The target is ferrous iron transport protein A from the Terrabacteria group.

Target sequence: MPLSLMRPGDQGHVLSLCECCPARQHLLELGFTPGTPIEFVRRAPLGDPLTVRIRGYLLSLRRHEADAVRVRRCPPDWDDAPQGE

Starting nanobody, numbered sequentially along the chain: QVQLVESGGGLVQPGGSLRLSCAASGFTLSEYWNYWVRQAPGKGPEWLSHMSNDGLLIKYTDSVKGRFTISRDNAKNTLYLQMNSLKPDDTAVYYCVALGIGEGGRYYWGQGTQVTVSS

Predicted structure:
């Protein structure tokens, strides 16, 4: 899912960045690399900017930057119930 | 080859403490998201706590906040759950879970360890 669709308190990790996104290099330098843990902290009332926690620090992102980041949300869906029931 | 083995469960009185251990083999825990899940008789599984692969993001479900502490010793490749102020409602089988990174990442489950809180 795109990072821009996460909600406050959601955690996850980076899957990939949009290949053609103008912000790609900037996002990589900020630490948005595959496998990096991310927390969605808050969204401004108009939906821009977004605040995330990454690598231990807070960052503000524009919505179009967050749209370029694909994430896997954690905790998982309840469909992942324990196998050993 | 990939294995998670929980230990440290048992019978304890209300108000007591236990520390659960989850030893991983065949993979490195700090490359995975790590979780504790419990399942009480007749109930669905309950997500208790997790730690991100880099250890910087930690979360607890409301029912255990302030009583349980997740930690990891990367040198021993072992995840821990320190459980304090135990209540009868904490009686369950406790599972260690690891999630692989990426879209195709899989869940790996331990066999579970029984915790019983009773007088």

All the structures and binding outcomes here are computed predictions, and none comes from an experiment.

## Round 1: Gly102 to Ser

The binder's Gly102, in CDR3, makes backbone hydrogen bonds to the target's His13 and Arg72. Changing it to Ser is predicted to improve binding, so this variant becomes the incumbent.

Ser102 keeps the Arg72 bond while its neighbours rearrange: Ile101 takes over the His13 bond, and Gly100 and Glu103 bond to Arg72 as Leu99 and Gly105 let go of it. These new bonds all use the binder's backbone, which suggests that the less flexible serine helps by settling the loop's shape.

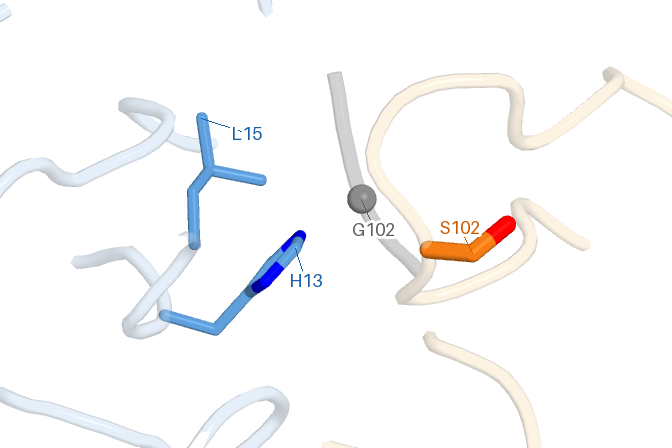
Gly102 to Ser near the target's His13 and Leu15, with the old residue in gray, the new one in orange and target residues in blue. Each close-up shows one of several predicted models, with close polar atoms joined by dashes; the text follows the consensus of the predictions, so the two can differ.

## Round 2: Tyr107 to Lys

Tyr107 in the binder's CDR3 rests against Pro76, Ala81 and Pro82 in the target's C-terminal tail. With Lys here, predicted binding is about the same, and the incumbent stays.

Lys107 lies along the target's Trp78 and forms a salt bridge with Asp80, while the binder's Tyr35 and Tyr95 reach Trp78 and Pro82, respectively. The new contacts seem to roughly repay the loss of the ring.

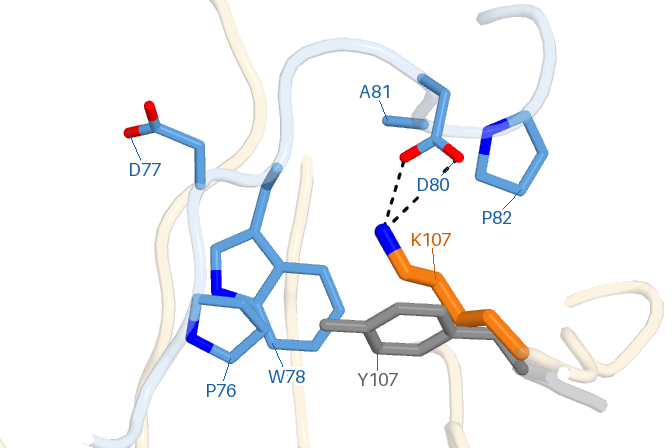
Tyr107 to Lys beside the target's Pro76, Trp78, Asp80, Ala81 and Pro82.

## Round 3: Tyr35 to Val, Asp54 to Ser

The binder's Tyr35 (CDR1) touches the target's Pro75, and its Asp54 (CDR2) touches Pro37. Shrinking them to Val and Ser is predicted to impair binding, and neither edit is kept.

The variant has no reliable modelled placement. Aromatic rings stack well against proline, so losing Tyr35 is a plausible cause, but Asp54 could matter as much.

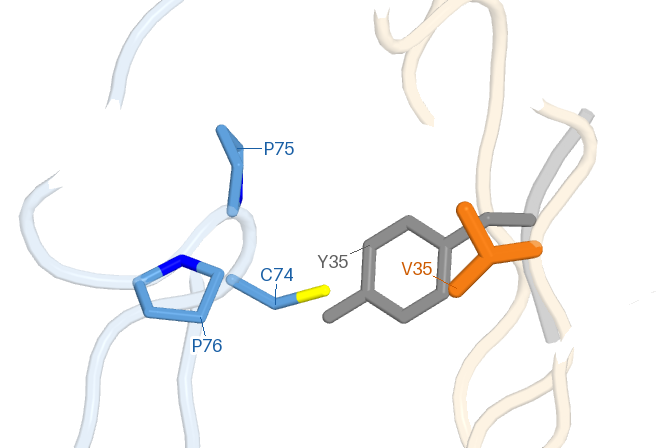
Tyr35 to Val near the target's Cys74, Pro75 and Pro76.

## Round 4: Ile101 to Val, Tyr107 to Lys

Ile101 in CDR3 sits against the target's His13 and Gly35, with a backbone hydrogen bond to His13. Tyr107 still lies on the tail. Together, Val101 and Lys107 are predicted to improve binding, and both enter the incumbent.

Val101 keeps the isoleucine's contacts, and Lys107 again meets Trp78 and Asp80. The tail also gains contact with the binder's Tyr35 and Pro45. Since Lys107 alone was neutral, the gain probably needs Val101, by itself or with the lysine. The shorter side chain may fit the strand surface more neatly.

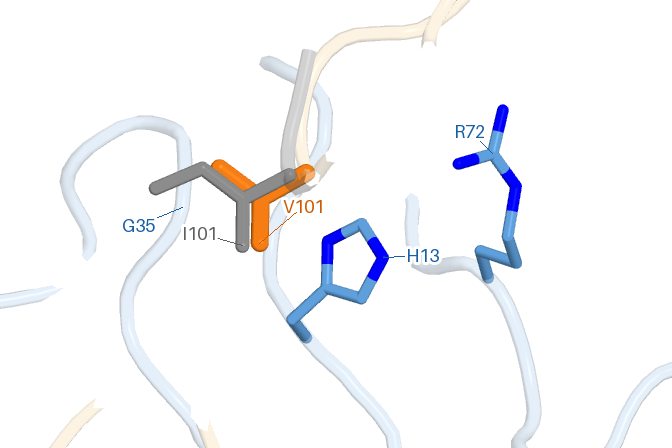
Ile101 to Val with the target's His13, Gly35 and Arg72.

## Round 5: Ser102 to Tyr

The binder's Ser102 holds the target's Arg72 through its backbone. A tyrosine in its place leaves predicted binding essentially unchanged and is not adopted.

Tyr102 keeps that bond and reaches the target's Pro34, while the binder's Glu103 loses its Arg72 bond and Pro45 leaves Ala81. The position seems tolerant of size, as expected where the backbone does the work.

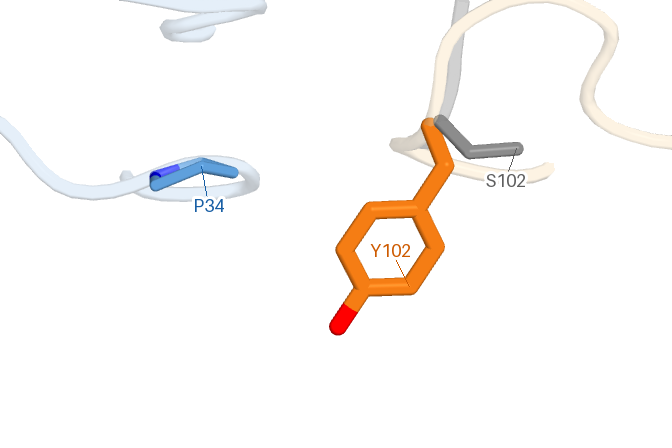
Ser102 to Tyr beside the target's Pro34.

## Round 6: Glu103 to Lys

Glu103 in CDR3 forms a salt bridge with the target's Arg70 and a backbone hydrogen bond with Arg72. Reversing its charge makes little difference to predicted binding, so Glu stays.

Lys103 retains the backbone bond and leans on the target's Leu15. The salt bridge is apparently replaceable, perhaps because an exposed ion pair gains little over contact with water.

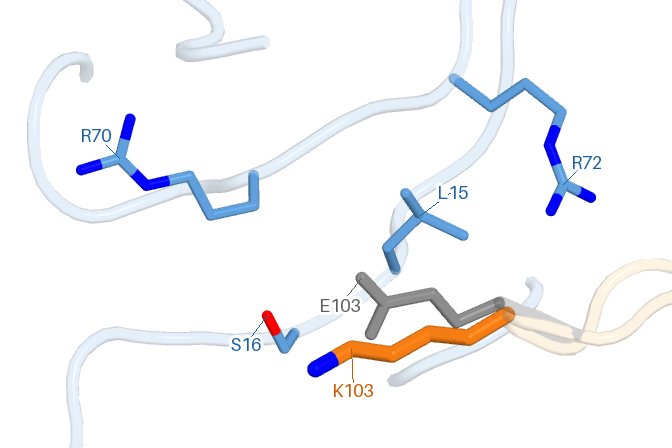
Glu103 to Lys among the target's Leu15, Ser16, Arg70 and Arg72.

## Round 7: Lys107 to Pro

The binder's Lys107 contacts the target's Trp78 and pairs with Asp80. Proline is predicted to bind about equally well, and the incumbent keeps Lys.

Pro107 only grazes Trp78 and cannot form a salt bridge. In this background, the lysine's contacts appear to be dispensable.

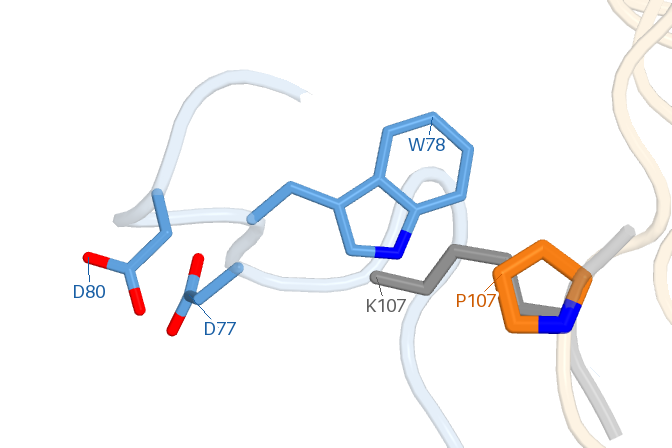
Lys107 to Pro near the target's Asp77, Trp78 and Asp80.

## Round 8: Leu57 to Ala

Leu57 in CDR2 covers the target's Gln11, Pro37, Ile38 and Glu39. Cutting it back to Ala is predicted to impair binding severely, and the edit is dropped.

No dependable pose emerges. Because this is a lone edit, it marks Leu57 as a likely anchor: a methyl group cannot cover the strand surface that leucine shields from water.

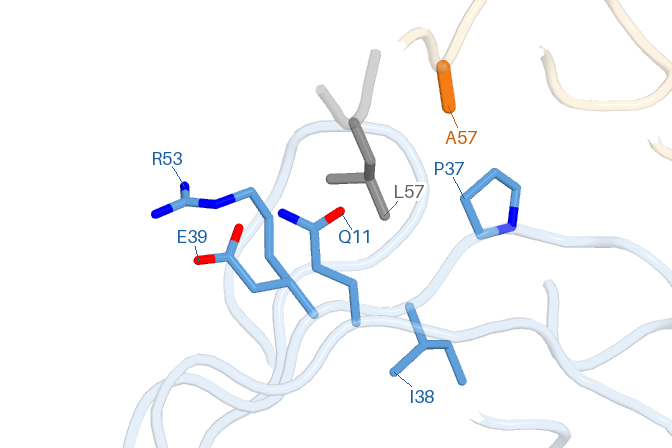
Leu57 to Ala against the target's Gln11, Pro37, Ile38, Glu39 and Arg53.

## Round 9: Asp54 to Thr, Val101 to Ala, Glu103 to Asp

On the binder, Asp54 touches the target's Pro37, Val101 meets His13 and Gly35, and Glu103 engages Arg70 and Arg72. The move to Thr54, Ala101 and Asp103 is predicted to impair binding greatly, so the incumbent stands.

The model cannot place this variant with confidence. Position 103 has already tolerated a charge reversal, which makes lost packing at 101 or a disturbed CDR2 turn at 54 the likelier suspects, though neither is isolated.

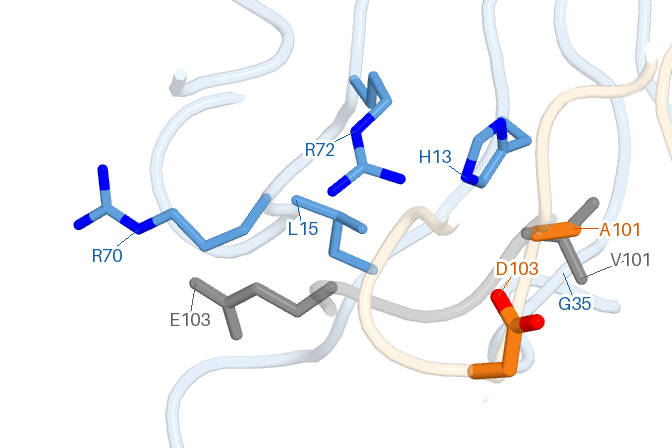
Val101 to Ala and Glu103 to Asp with the target's His13, Leu15, Gly35, Arg70 and Arg72.

## Round 10: Ser52 to Ile

The binder's Ser52, in CDR2, sits against the target's Pro37. Isoleucine here brings a large predicted loss of binding and is discarded.

There is no trustworthy pose to inspect. Serine probably fills a tight space, and a branched side chain could crowd Pro37 or distort CDR2, even though its hydrophobic character suits proline.

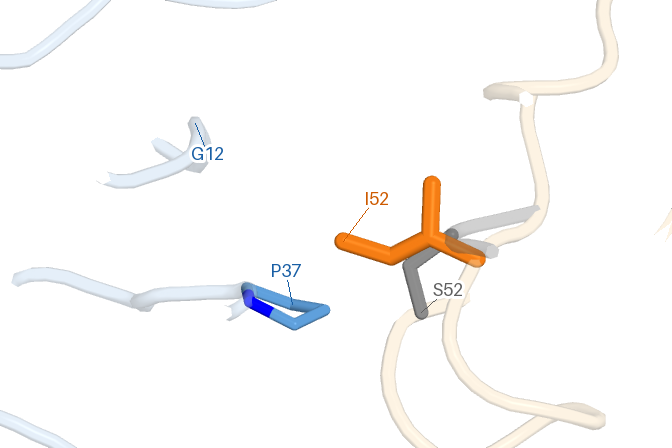
Ser52 to Ile, laid onto the earlier design's pose, near the target's Gly12 and Pro37.

## Round 11: Tyr35 to Phe

The binder's Tyr35 now lies against the target's Pro75, Pro76 and Trp78. Removing its hydroxyl is predicted to improve binding, and Phe35 joins the incumbent.

Phe35 keeps those partners and adds Cys74. This patch is largely nonpolar, so the ring is probably what counts, and it may sit closer without the hydroxyl.

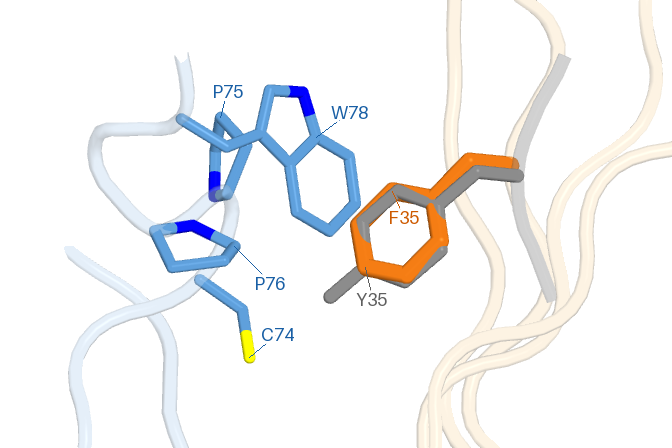
Tyr35 to Phe among the target's Cys74, Pro75, Pro76 and Trp78.

## Round 12: Val97 to Leu, Leu99 to Gly, Val101 to Gln

In CDR3, Val97 touches the target's Trp78, Leu99 touches Pro76, and Val101 meets His13 and Gly35. Leu97, Gly99 and Gln101 together are predicted to impair binding sharply, and none is retained.

Neither Leu97 nor Gly99 holds a stable contact, and Gln101 keeps only the backbone bond to His13. The binder's Gly100 switches its bond from Arg72 to His13, and Glu103 also releases Arg72. The loop seems to lose both packing and alignment, but the blame cannot be divided.

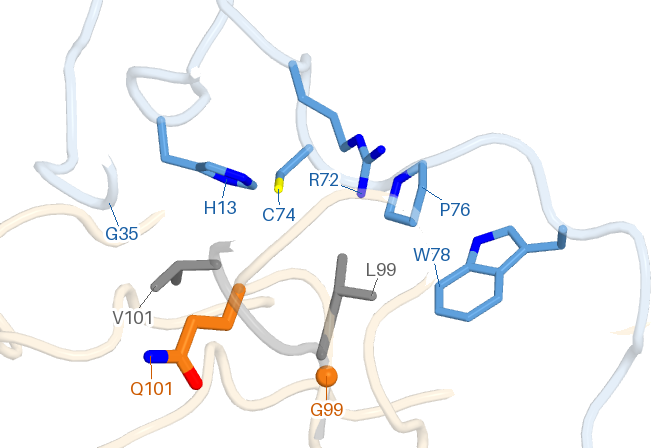
Val101 to Gln and Leu99 to Gly with the target's His13, Gly35, Arg72, Pro76 and Trp78.

## Round 13: Phe35 to Tyr, Leu99 to Glu, Gly104 to Asp

The binder's Phe35 contacts the target's Cys74, Pro75, Pro76 and Trp78, Leu99 touches Pro76, and Gly104 just brushes Arg72. Restoring Tyr35 while adding Glu99 and Asp104 is predicted to improve binding, making this the new incumbent.

Tyr35 gives up Cys74, Glu99 still touches Pro76, and Asp104 remains marginal. The binder's framework residues Val37 and Pro45 now meet Trp78, and Lys107 shifts from Trp78 to Pro76. Round 11 favored Phe, so the gain plausibly comes from the acidic edits, which may suit the nearby Arg72. Neither shows a salt bridge, however, and neither is tested alone.

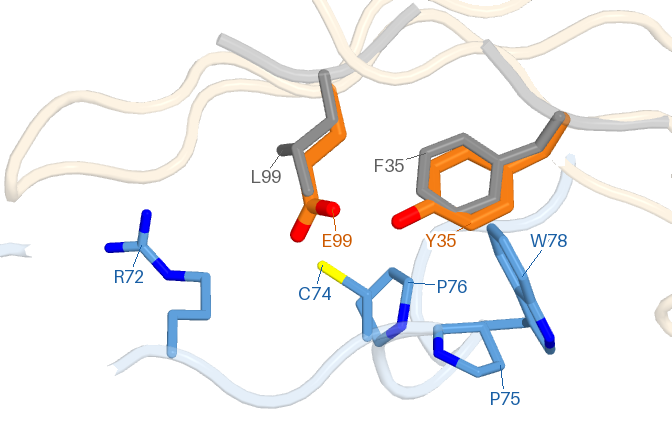
Phe35 to Tyr and Leu99 to Glu near the target's Arg72, Cys74, Pro75, Pro76 and Trp78.

## Round 14: Trp33 to Ile, Asp54 to Ile

Trp33 in CDR1 spans the target's Gln11, Gly12, His13, Pro37 and Cys74, while the binder's Asp54 borders Pro37. Isoleucine at both positions is predicted to impair binding heavily, and the incumbent is unchanged.

The complex no longer models convincingly. Isoleucine could hardly replace a broad, flat indole that links the strands to the start of the tail. Still, every variant that alters Asp54 has also fared poorly, so that edit may contribute.

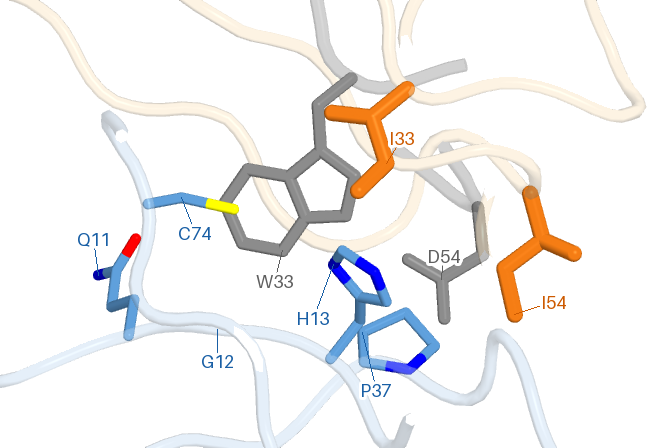
Trp33 to Ile and Asp54 to Ile with the target's Gln11, Gly12, His13, Pro37 and Cys74.

## Round 15: Ser52 to Ile, Asn53 to Gly, Leu57 to Ile

These CDR2 residues all touch the target's Pro37. Asn53 also hydrogen-bonds to the backbone of Gly35, and Leu57 extends to Gln11, Ile38 and Glu39. Predicted binding falls steeply with Ile52, Gly53 and Ile57, so all are set aside.

Again the placement is uncertain. Ile52 was enough to cause such a loss in round 10, so this says little about the other edits.

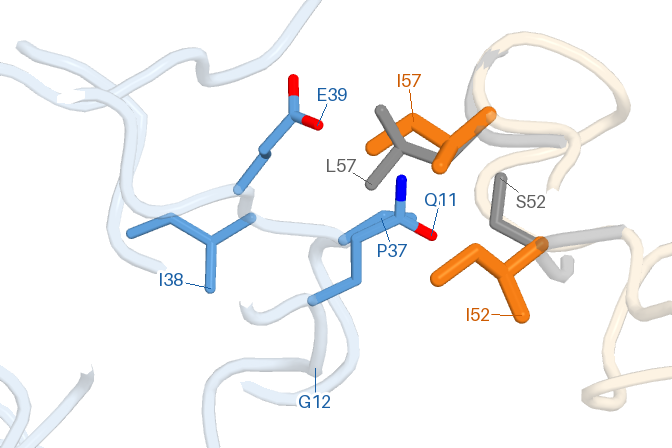
Leu57 to Ile and Ser52 to Ile, laid onto the earlier design's pose, with the target's Gln11, Gly12, Pro37, Ile38 and Glu39.

## Round 16: Glu99 to His, Glu103 to Tyr, Lys107 to Met

The binder's Glu99 touches the target's Pro76, and Glu103 bonds to Arg72 through its backbone. Lys107 now touches Pro76, hydrogen-bonds to the backbone of Asp77 and pairs with Asp80. His99, Tyr103 and Met107 are jointly predicted to impair binding and are not carried forward.

His99 adds contact with Arg72, and Tyr103 keeps the backbone bond. Met107 touches only Trp78, and the binder's Pro45, Tyr95 and Trp109 each lose an interaction with the tail. A looser hold there may explain the result, as may the removal of acidic residues near the target's arginines.

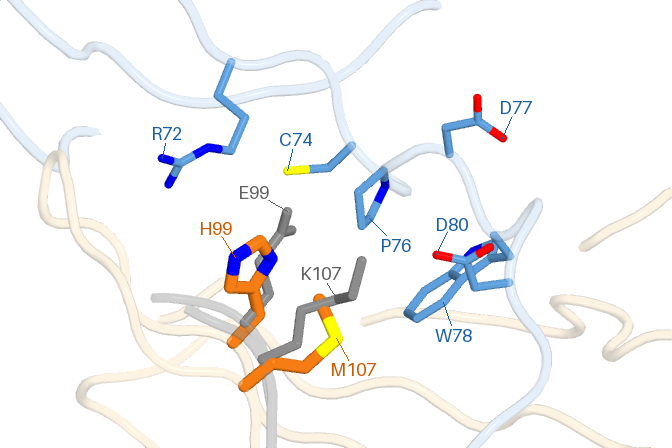
Lys107 to Met and Glu99 to His with the target's Arg72, Pro76, Asp77, Trp78 and Asp80.

## Round 17: Leu56 to Gln, Val101 to Glu, Lys107 to Arg

Leu56 in CDR2 leans on the target's Arg55, Val101 on His13 and Gly35, and Lys107 engages Pro76, Asp77 and Asp80. The combination of Gln56, Glu101 and Arg107 is predicted to impair binding substantially, leaving the incumbent in place.

Arg107 adds Trp78 and a salt bridge to Asp79. However, Gln56 loses Arg55, and Glu101 trades packing against His13 for a backbone bond. The binder's Asn53 also releases Gly35 and Pro37, and Trp33 leaves Gln11. Extra ion pairing at the tail apparently cannot offset a weaker fit on the strands.

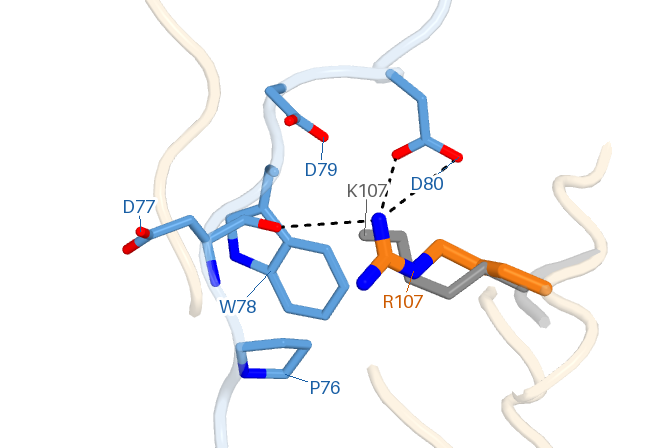
Lys107 to Arg along the target's Pro76, Asp77, Trp78, Asp79 and Asp80.

## Round 18: Val101 to Thr, Lys107 to Tyr

The binder's Val101 rests on the target's His13 and Gly35, and Lys107 holds Pro76, Asp77 and Asp80. A large drop in predicted binding follows with Thr101 and Tyr107, and neither is kept.

Thr101 has the same partners as valine, while Tyr107 retains only Pro76. The binder's Glu99 gains a salt bridge with Arg72, but Tyr35, Pro45 and Leu56 lose Trp78, Ala81 and Arg55, respectively. Burying threonine's hydroxyl may be costly, or the lysine may matter more in this background than it did earlier.

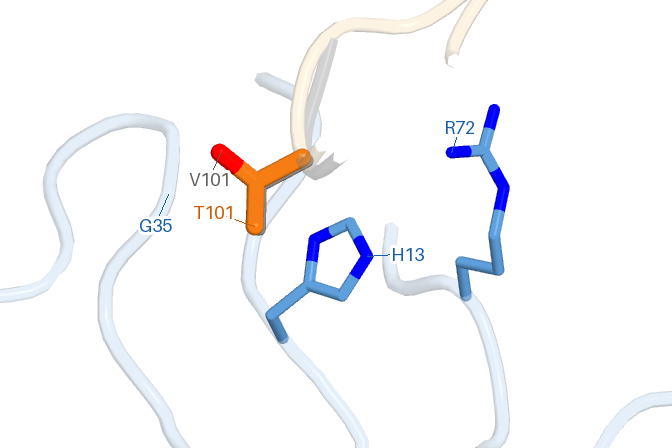
Val101 to Thr with the target's His13, Gly35 and Arg72.

## Round 19: Leu57 to Phe, Val101 to Ile, Ser102 to Gly

The binder's Leu57 covers the target's Gln11, Pro37, Ile38 and Glu39, Val101 meets His13 and Gly35, and Ser102 bonds to Arg72. Introducing Phe57 while restoring Ile101 and Gly102 is predicted to impair binding markedly, so the incumbent remains.

Each position keeps its partners, Phe57 adds the target's Arg53, and the binder's Leu56 loses Arg55. These contacts do not explain so large a loss. The reversions undo edits from earlier gains, so Phe57 need not be responsible.

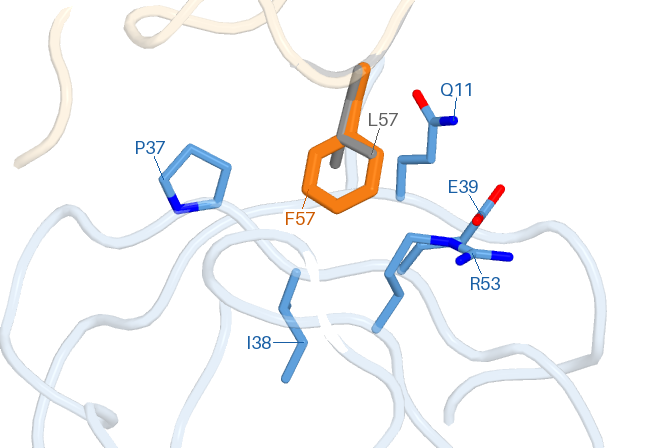
Leu57 to Phe against the target's Gln11, Pro37, Ile38, Glu39 and Arg53.

## What this target wants

The best design is the incumbent from round 13, which carries Leu99 to Glu, Ile101 to Val, Gly102 to Ser, Gly104 to Asp and Tyr107 to Lys. It is predicted to bind far better than the start, with a confidently modelled interface.

Final sequence: QVQLVESGGGLVQPGGSLRLSCAASGFTLSEYWNYWVRQAPGKGPEWLSHMSNDGLLIKYTDSVKGRFTISRDNAKNTLYLQMNSLKPDDTAVYYCVAEGVSEDGRKYWGQGTQVTVSS

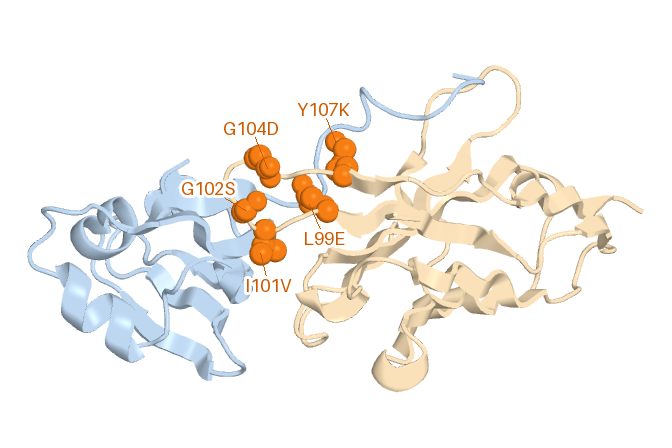
The final complex, with the target in pale blue, the binder in pale orange and side chains that differ from the start as orange spheres.

On the target's strands around Gln11, His13 and Pro37, the predictions favor a close, largely nonpolar fit. The clearest needs in the binder are the bulk of Leu57 and a small residue at 52. Trp33, Asn53, Asp54 and Leu56 also look worth keeping, although they were only changed alongside other residues.

In CDR3, the predictions favor a compact hydrophobic Val101 against the target's His13 and Gly35, and backbone bonds from 102 and 103 to Arg72. Ser or Tyr fares better than Gly at 102, while 103 accepts either charge. Glu99 and Asp104 are supported only as part of a combination.

For the target's tail, from Cys74 to Pro82, the models favor an aromatic ring at binder position 35, backed by framework residues Val37, Pro45, Trp47, Tyr95 and Trp109. Lys107 complements the target's Asp80, though the position was tolerant when edited alone.

The predictions argue against shrinking Leu57, crowding position 52 and, less directly, making 101 polar. They also give little reason to chase salt bridges at the expense of packing on the strands.